# A nanobody against a Pseudomonas DUF7716 protein

The target is a DUF7716 domain-containing protein from Pseudomonas, possibly just one domain of it.

Target sequence: MLMSKINTKESTTIASVIEAVQSGSVNIDDLCVYAEEDVDDISLELICYLDEYPTVSGDIEVFSDFVVSNNLELVYYGQQFKDVVINVLSQKKSASLEEVLSALNYYLENDDFLEVN

Its binding site spans helices, strands and loops, mixing acidic side chains with hydrophobic ones. The binder is a 124-residue nanobody, numbered sequentially along the chain rather than by an antibody scheme.

Starting binder: QVQLQESGGGLVQTGGSLRLSCKASGRTKRLKIMAWSRQAPGKQREFVASIKLKDGDTYYSGSVKGRFTVSRDNAKETVYLQMNDLKPEDSAVYYCAAGKFYLFFSIHGRNIYWGRGTQVTVSS

The predicted pose of the binder on its target:
């Protein structure tokens, strides 16, 4: 099976990011997930990008040139994304991508981990 | 997706009080923080106060600390700004803002929804 390689500043999908975090082929603790649109819920097919956290300069949050020039919207903090994926797998080793996605959307709304099963 | 409606602005004498309201509508379940900013003619918009919706933690600019109080009523999806001991320099258009992420200290951050504003005028 071919493993997807996830590079920063390159388009990918939420599904691919989930798979890469599950397999350990990417560590996104220091990254954020960005998309071309502001969305309420993420989907497996959502086109997204990994890039750095914003920094703070004075009273202003400063996003990277890549995020700004491409008009990207923050969708998920990488630490939280990883924590959710790992939490789901600790509950159910065989969790599907859809079950992981449900937990990711649950966390966005509730700041809490979904109980699986 | 989120709409913010401010109300409660008006004309008030120095030393007086006003209470502003901001009602959020639409897809509000993702909102984490709401804030008040203000803009006087010829000046840049400045941060006034914020409140985290889940736990109620508040933060105030130095110019209003001790005089203004931000509060929330999550059941009504509304935040308030109680403004006491008003001064002519508080005269401005007051804007409500809401965000889906806690990395939100500046009125220029991304992923922020804005209201249309309400005028507060403090007379001598």
């Amino acid at each position: 099976m071919l493993m997807s390689k996830i590079n920063t500043k390159e388009s990918t999908t939420i599904a691919s990011v989930i798979e890469a975090v599950q397999s350990g082929s990417v560590n996104i603790d220091d990254l954020c997930v960005y998309a071309e649109e502001d969305v309420d819920d993420i989907s497996l097919e959502l086109i997204c990008y990994l890039d750095e956290y914003p920094t703070v300069s004075g009273d202003i949050e400063v996003f990277s040139d890549f995020v700004v020039s491409n008009n990207l919207e923050l969708v998920y903090y990488g630490q939280q994304f990883k924590d959710v994926v790992i939490n789901v797998l600790s509950q159910k080793k065989s969790a599907s991508l859809e079950e992981v996605l449900s937990a990711l959307n649950y966390y966005l709304e509730n700041d809490d981990f979904l109980e699986v099963n | 997706q989120v709409q913010l409606q401010e109300s409660g602005g008006g004309l008030v004498q120095t030393g007086g009080s006003l209470r502003l309201s901001c009602k959020a509508s639409g897809r509000t379940k993702r909102l984490k923080i709401m804030a008040w900013s203000r803009q006087a003619p010829g000046k840049q918009r400045e941060f006034v106060a914020s409140i985290k919706l889940k736990d109620g933690d508040t933060y105030y600019s130095g110019s209003v600390k001790g005089r203004f109080t931000v509060s929330r009523d999550n059941a009504k999806e509304t935040v308030y700004l109680q403004m006491n001991d008003l001064k002519p320099e508080d005269s401005a258009v007051y804007y409500c803002a809401a965000g889906k992420f806690y990395l939100f200290f500046s009125i220029h951050g991304r992923n922020i929804y804005w209201g249309r504003g309400t005028q507060v005028t403090v007379s001598s």

Every structure and binding outcome here is a computer prediction, not a measurement.

## CDR2 and the target's Asn110

If K54N is engineered into the starting binder, the target is predicted to find it an essentially unchanged partner. The binder's Lys54 hydrogen-bonds to the backbone of target Asn110, whereas the shorter asparagine only grazes target Asp111. That bond seems dispensable here, and the starting binder remains the best design so far.

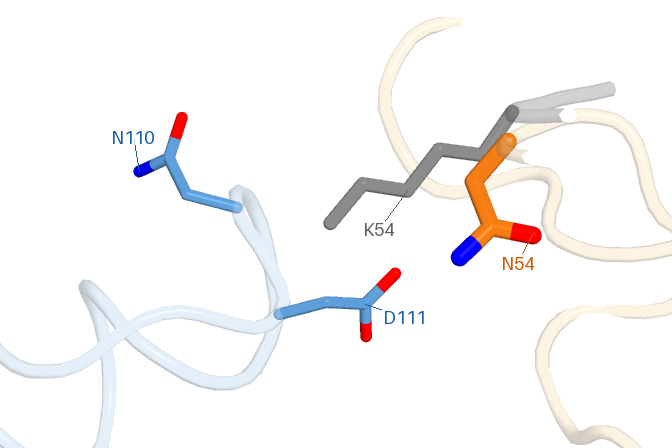
K54N beside target Asn110 and Asp111, with the old side chain gray, the new one orange and target residues blue. Only one of the repeated predictions is pictured each time, with dashes for its possible hydrogen bonds; some don't hold up in repeat predictions, and the text doesn't count them.

## CDR3 and the target's strands

Owing to N111E, the modelled complex weakens greatly. The binder's Asn111 hydrogen-bonds to target Glu73 and the Leu74 backbone, but with glutamate no reliable binding arrangement emerges. Glutamate cannot donate hydrogen bonds as an amide does, and its charge probably repels Glu73.

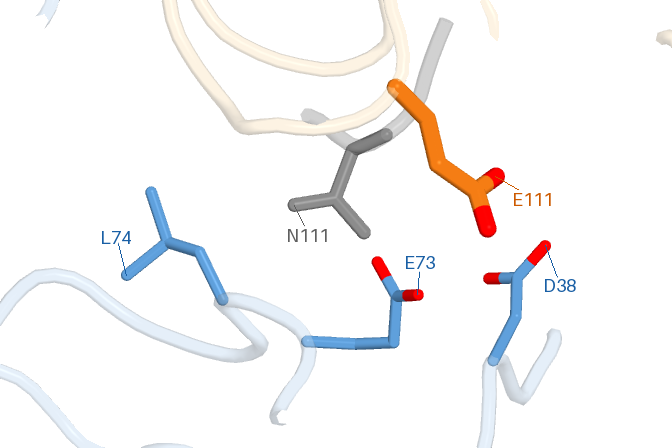
N111E with target Asp38, Glu73 and Leu74.

The next variant combines G99L, L103Y, F105L and N111S, and the computed verdict is destabilizing for binding. Tyrosine at binder position 103 still rests against target Glu61 and Tyr77, but loses leucine's contact with Pro54 and its backbone bond to Tyr77. The binder's Ser111 gives up target Leu74, while positions 99 and 105 contribute little before or after. The lost bonds are plausible causes, though no mutation is isolated.

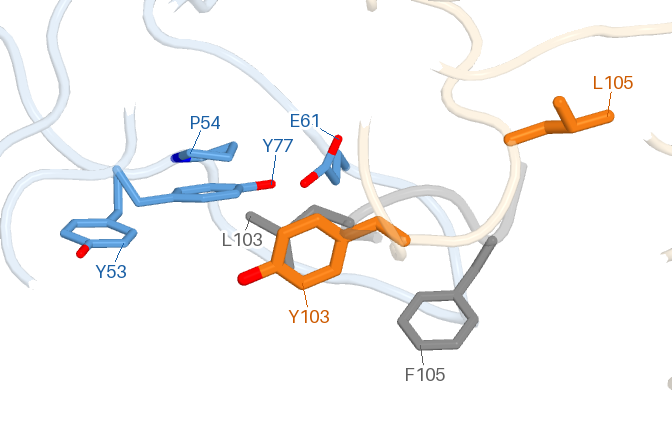
L103Y and F105L with target Tyr53, Pro54, Glu61 and Tyr77.

My guess, following the prediction, is that R27M, F101V and G109D together weaken binding severely. No dependable complex is modelled, so only the old contacts can guide us. Methionine cannot replace the salt bridge from binder Arg27 to target Asp40, and valine is smaller than the Phe101 lying against target Leu74, Val75 and Tyr77. The new aspartate also puts negative charge near target Glu61.

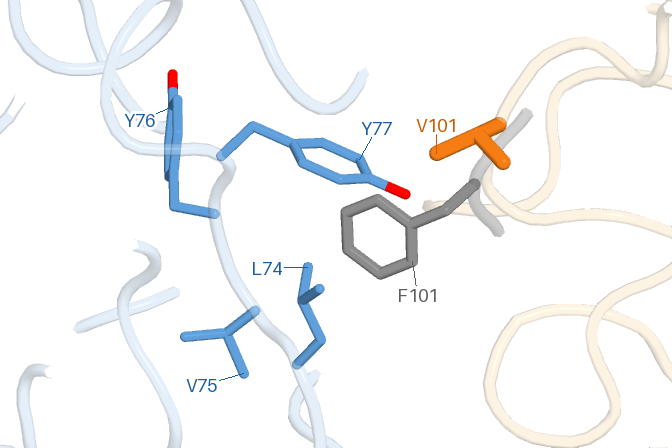
F101V with target Leu74, Val75, Tyr76 and Tyr77.

The likely effect of Y113P is that binding gets weaker. The binder's Tyr113 hydrogen-bonds to target Asp38, while proline makes no lasting contact. Nearby binder Asn111 also lets go of target Leu74, suggesting that proline's restricted backbone disturbs this end of CDR3.

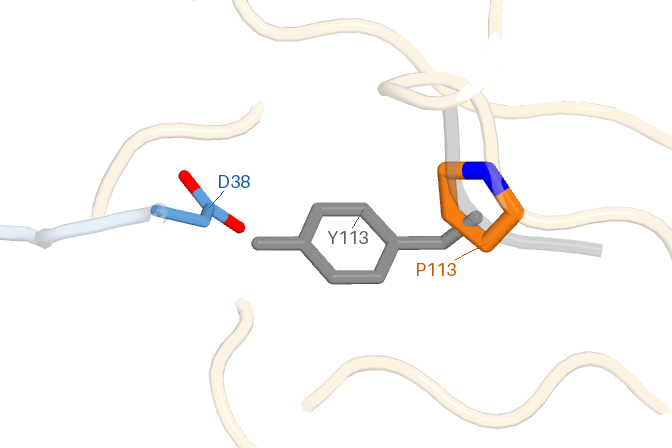
Y113P with target Asp38.

According to the prediction, the variant with F101L, G109T and R110H binds worse than the best design so far, still the starting binder. Leucine keeps the target neighbours of Phe101, and threonine, like glycine, only brushes target Glu61. The larger change is at binder position 110: arginine contacts target Phe63, Asn71 and the Leu72 backbone, whereas histidine bonds to Glu61 instead. Arginine's reach may matter, but these mutations cannot be judged separately.

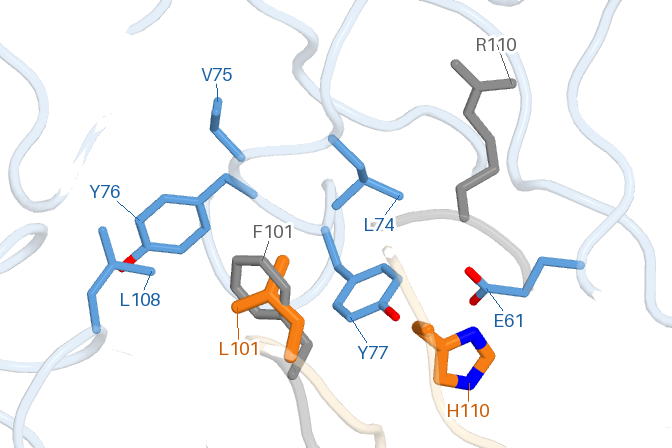
R110H and F101L with target Glu61, Leu74, Val75 and Tyr77, the old binder laid onto the new pose.

## CDR1 and the acidic patch

If K29G, R30K and G109T are introduced together, the target is expected to find the binder a far looser partner. The binder's Lys29 leans on target Glu109, and Arg30 forms salt bridges with Asp41 and Glu109 while bonding to the Asp40 backbone. The variant has no convincing placement. Glycine removes a side chain, and lysine keeps the charge without arginine's broad hydrogen-bonding group, so either could contribute, as could G109T.

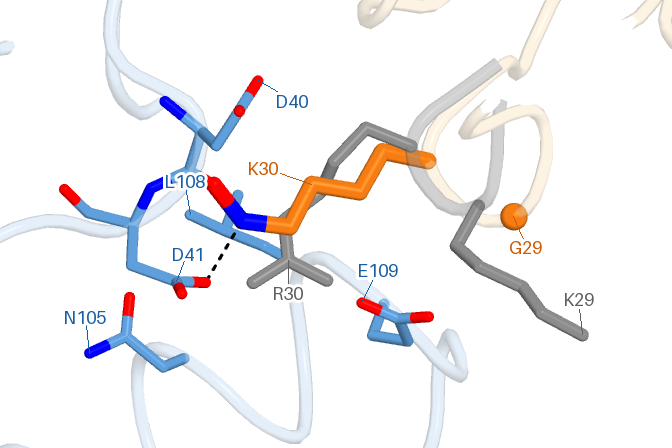
R30K and K29G with target Asp40, Asp41, Leu108 and Glu109.

With R30N, Y102F and R110H, the predicted complex weakens sharply, and its geometry is uncertain. Asparagine cannot supply the salt bridges of binder Arg30, phenylalanine lacks the hydroxyl that Tyr102 offers target Asp111, and histidine again shortens position 110. The loss may reflect several polar anchors going at once.

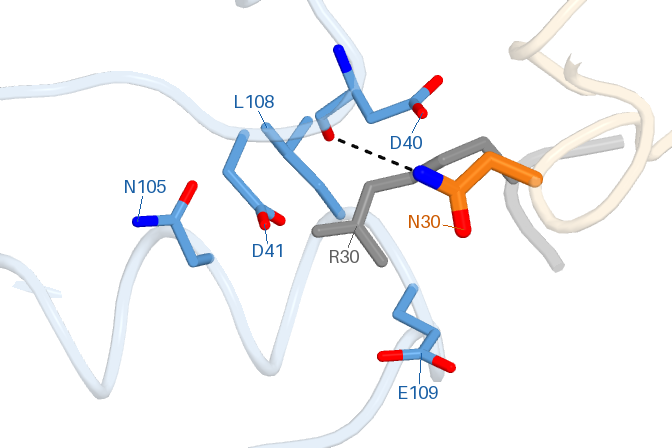
R30N with target Asp40, Asp41, Leu108 and Glu109.

For R27N, K32S, Y102H and S106N, the computed verdict is strongly destabilizing, with no trustworthy structure to inspect. The binder's Arg27 and Lys32 pair with target Asp40 and Asp111 respectively, and both become neutral. Tyr102, also bonded to Asp111, becomes shorter, while Ser106 had little contact to lose. Removing positive charge opposite these acids is a reasonable suspect.

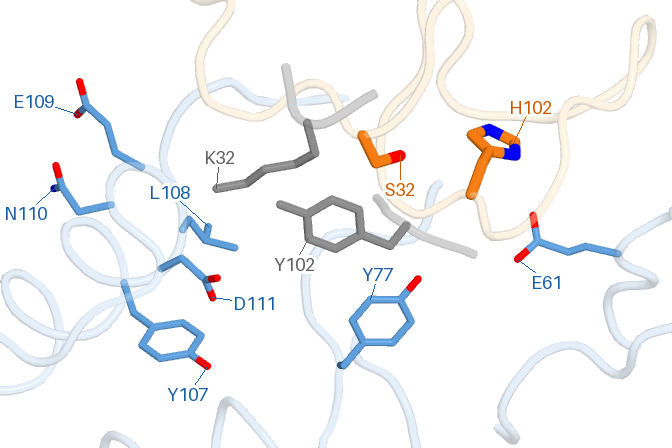
K32S and Y102H with target Leu108, Glu109, Asn110 and Asp111.

## CDR1 and the middle of CDR3

My reading of the prediction is that K29R, F104L, F105L and H108N together strengthen binding. Where binder Lys29 simply rested on target Glu109, arginine forms salt bridges with it and Asp41. Asn108 replaces a histidine that scarcely met the target, fitting against target Val62 and Val68 and bonding to the Phe63 backbone. Both leucines make only light contact, and position 104 loses its backbone bond to target Glu61. The arginine and asparagine offer the clearest explanation, though neither is tested alone. All four mutations carry forward into the new best design so far.

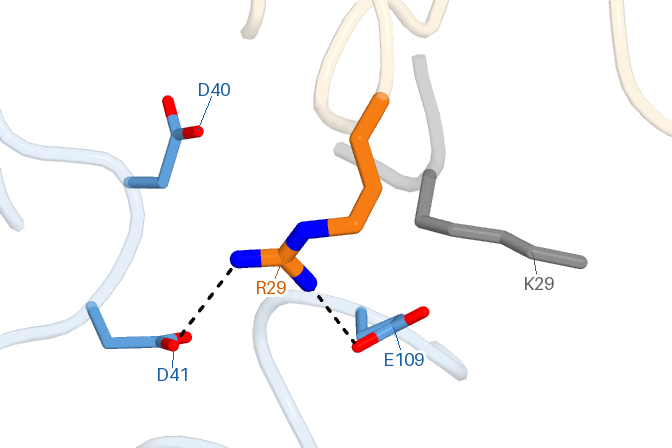
K29R with target Asp40, Asp41 and Glu109.

The expected effect of adding F101H is that binding gets weaker. Histidine keeps phenylalanine's contacts with target Leu74, Val75 and Tyr77 and adds a hydrogen bond to the Leu74 backbone. These contacts do not explain the decline, and the variant is set aside.

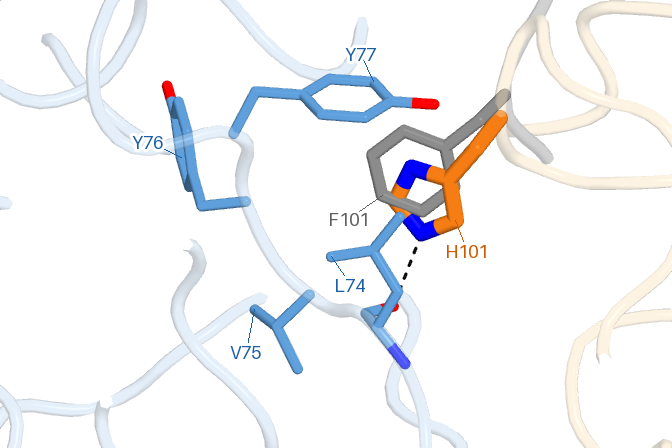
F101H with target Leu74, Val75, Tyr76 and Tyr77.

According to the prediction, the variant with G99L, F101H and L103G binds better than the best design so far. His101 makes the same contacts as in the previous variant, position 99 still has no stable target contact, and Gly103 gives up leucine's packing on target Glu61. Elsewhere, binder Lys54 gains a salt bridge to target Asp111, and binder Tyr59 bonds to target Asp59. Since F101H alone is unfavorable, G99L, L103G or both must make the difference, perhaps by letting CDR3 settle differently. All three are kept.

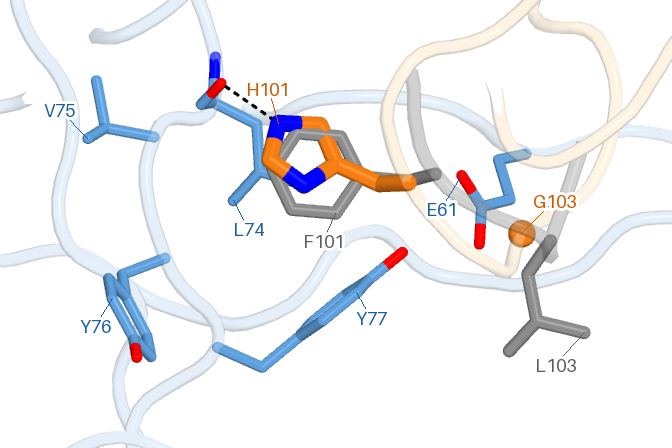
F101H and L103G with target Glu61, Leu74, Val75 and Tyr77.

## The base of CDR3 and the neighbouring loops

If I112T is added, the target is predicted to find the binder a much tighter partner. Neither isoleucine nor threonine holds a contact with the target, so the effect is presumably indirect. The binder's Arg27 gains a bond to the target's Asp38 backbone, Arg29 shifts its packing from target Glu109 to Asp40, and His101 bonds to target Glu61, while some other hydrogen bonds disappear. A smaller, more polar side chain may reposition the loops, but the contacts leave the size of the gain unexplained. This becomes the best design so far.

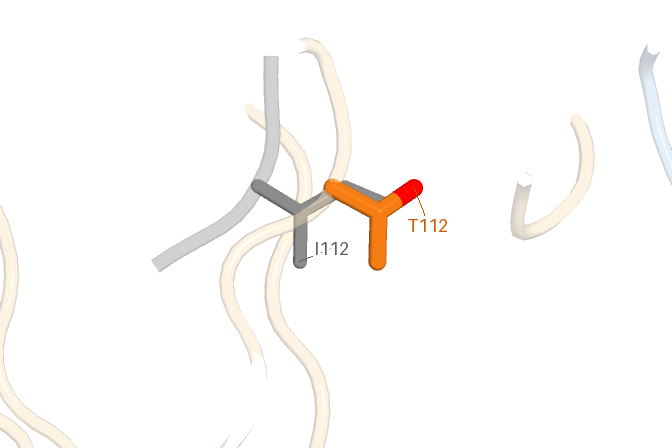
I112T, with no target residue close enough to be drawn.

Owing to N111P, the computed complex weakens greatly. By now, binder Asn111 hydrogen-bonds to the backbones of target Leu72 and Leu74. Proline lies against target Phe63 and Leu74 but has no hydrogen to donate, and those bonds vanish. Alongside the glutamate and serine variants, this suggests that the position needs asparagine's particular size and bonding pattern.

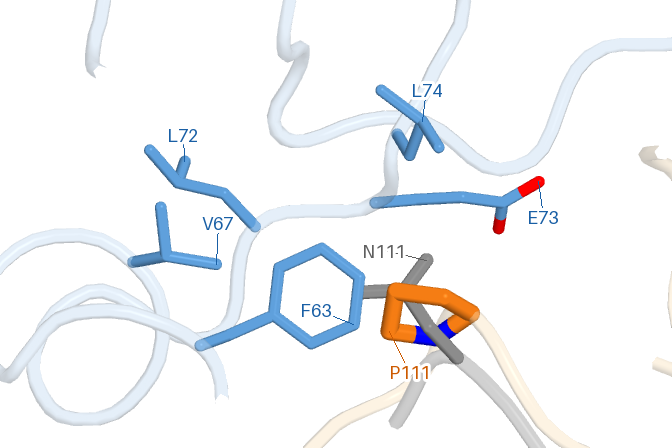
N111P with target Phe63, Val67, Leu72, Glu73 and Leu74.

For K54R, G103D and G109A, the predicted verdict is heavily destabilizing, and the binder finds no credible position on the target. Arginine preserves the charge with which binder Lys54 engages target Asp111, though it is bulkier. Aspartate at 103 brings negative charge near target Glu61, and replacing either glycine restricts the CDR3 backbone. Any of these could be responsible, and none is kept.

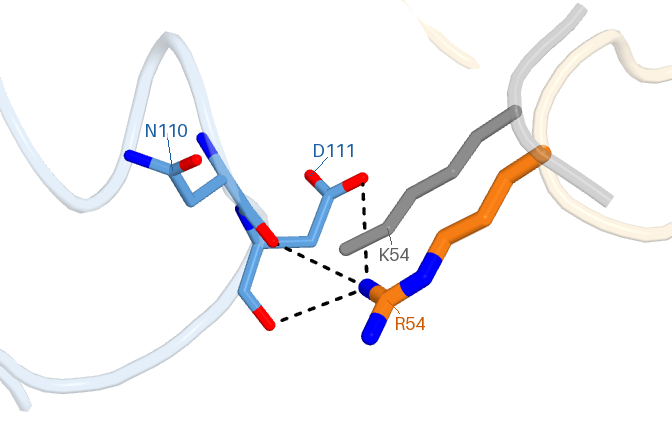
K54R with target Asn110 and Asp111.

## The whole interface

The best design overall carries K29R, G99L, F101H, L103G, F104L, F105L, H108N and I112T. It is predicted to bind far better than the starting binder, with a confidently modelled interface.

Final binder: QVQLQESGGGLVQTGGSLRLSCKASGRTRRLKIMAWSRQAPGKQREFVASIKLKDGDTYYSGSVKGRFTVSRDNAKETVYLQMNDLKPEDSAVYYCAALKHYGLLSINGRNTYWGRGTQVTVSS

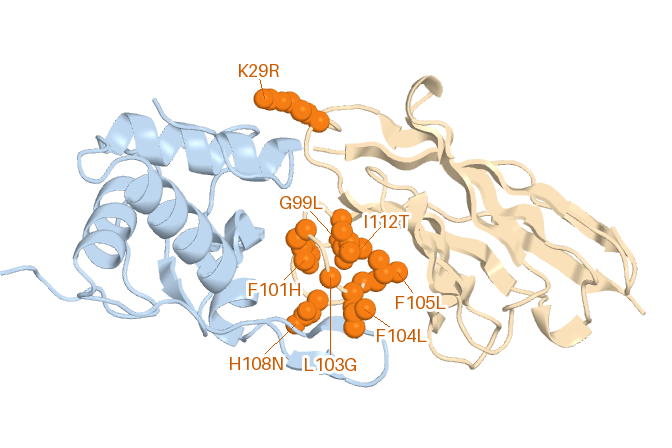
The final complex, with the target pale blue, the binder pale orange and side chains that differ from the start as orange spheres.

The predictions favor a binder that meets the target's acids with long, positive side chains. Arginines at binder positions 27, 29 and 30 cover target Asp40, Asp41 and Glu109. Binder Lys100 pairs with target Asp38, and Lys32, Lys54 and the Tyr102 hydroxyl gather around target Asp111. Much of this support comes from combined mutations, and Lys54 is replaceable in the starting design.

In CDR3, the predictions favor hydrogen bonding along the target's strands. Binder Leu104 and Leu105 bond through their backbones to target Glu61, with Leu104 also covering Val56 and Ile60. The amides of binder Asn108 and Asn111 suit the target backbone at Phe63, Leu72 and Leu74, and binder Arg110 reaches target Glu73. Threonine is preferred to isoleucine at 112, while His101 is favored only in the company of Leu99 and Gly103.

The changes to avoid, on these predictions, are new acidic residues near target Glu61 or Glu73, proline at binder positions 111 or 113, and combinations that strip positive charge from CDR1.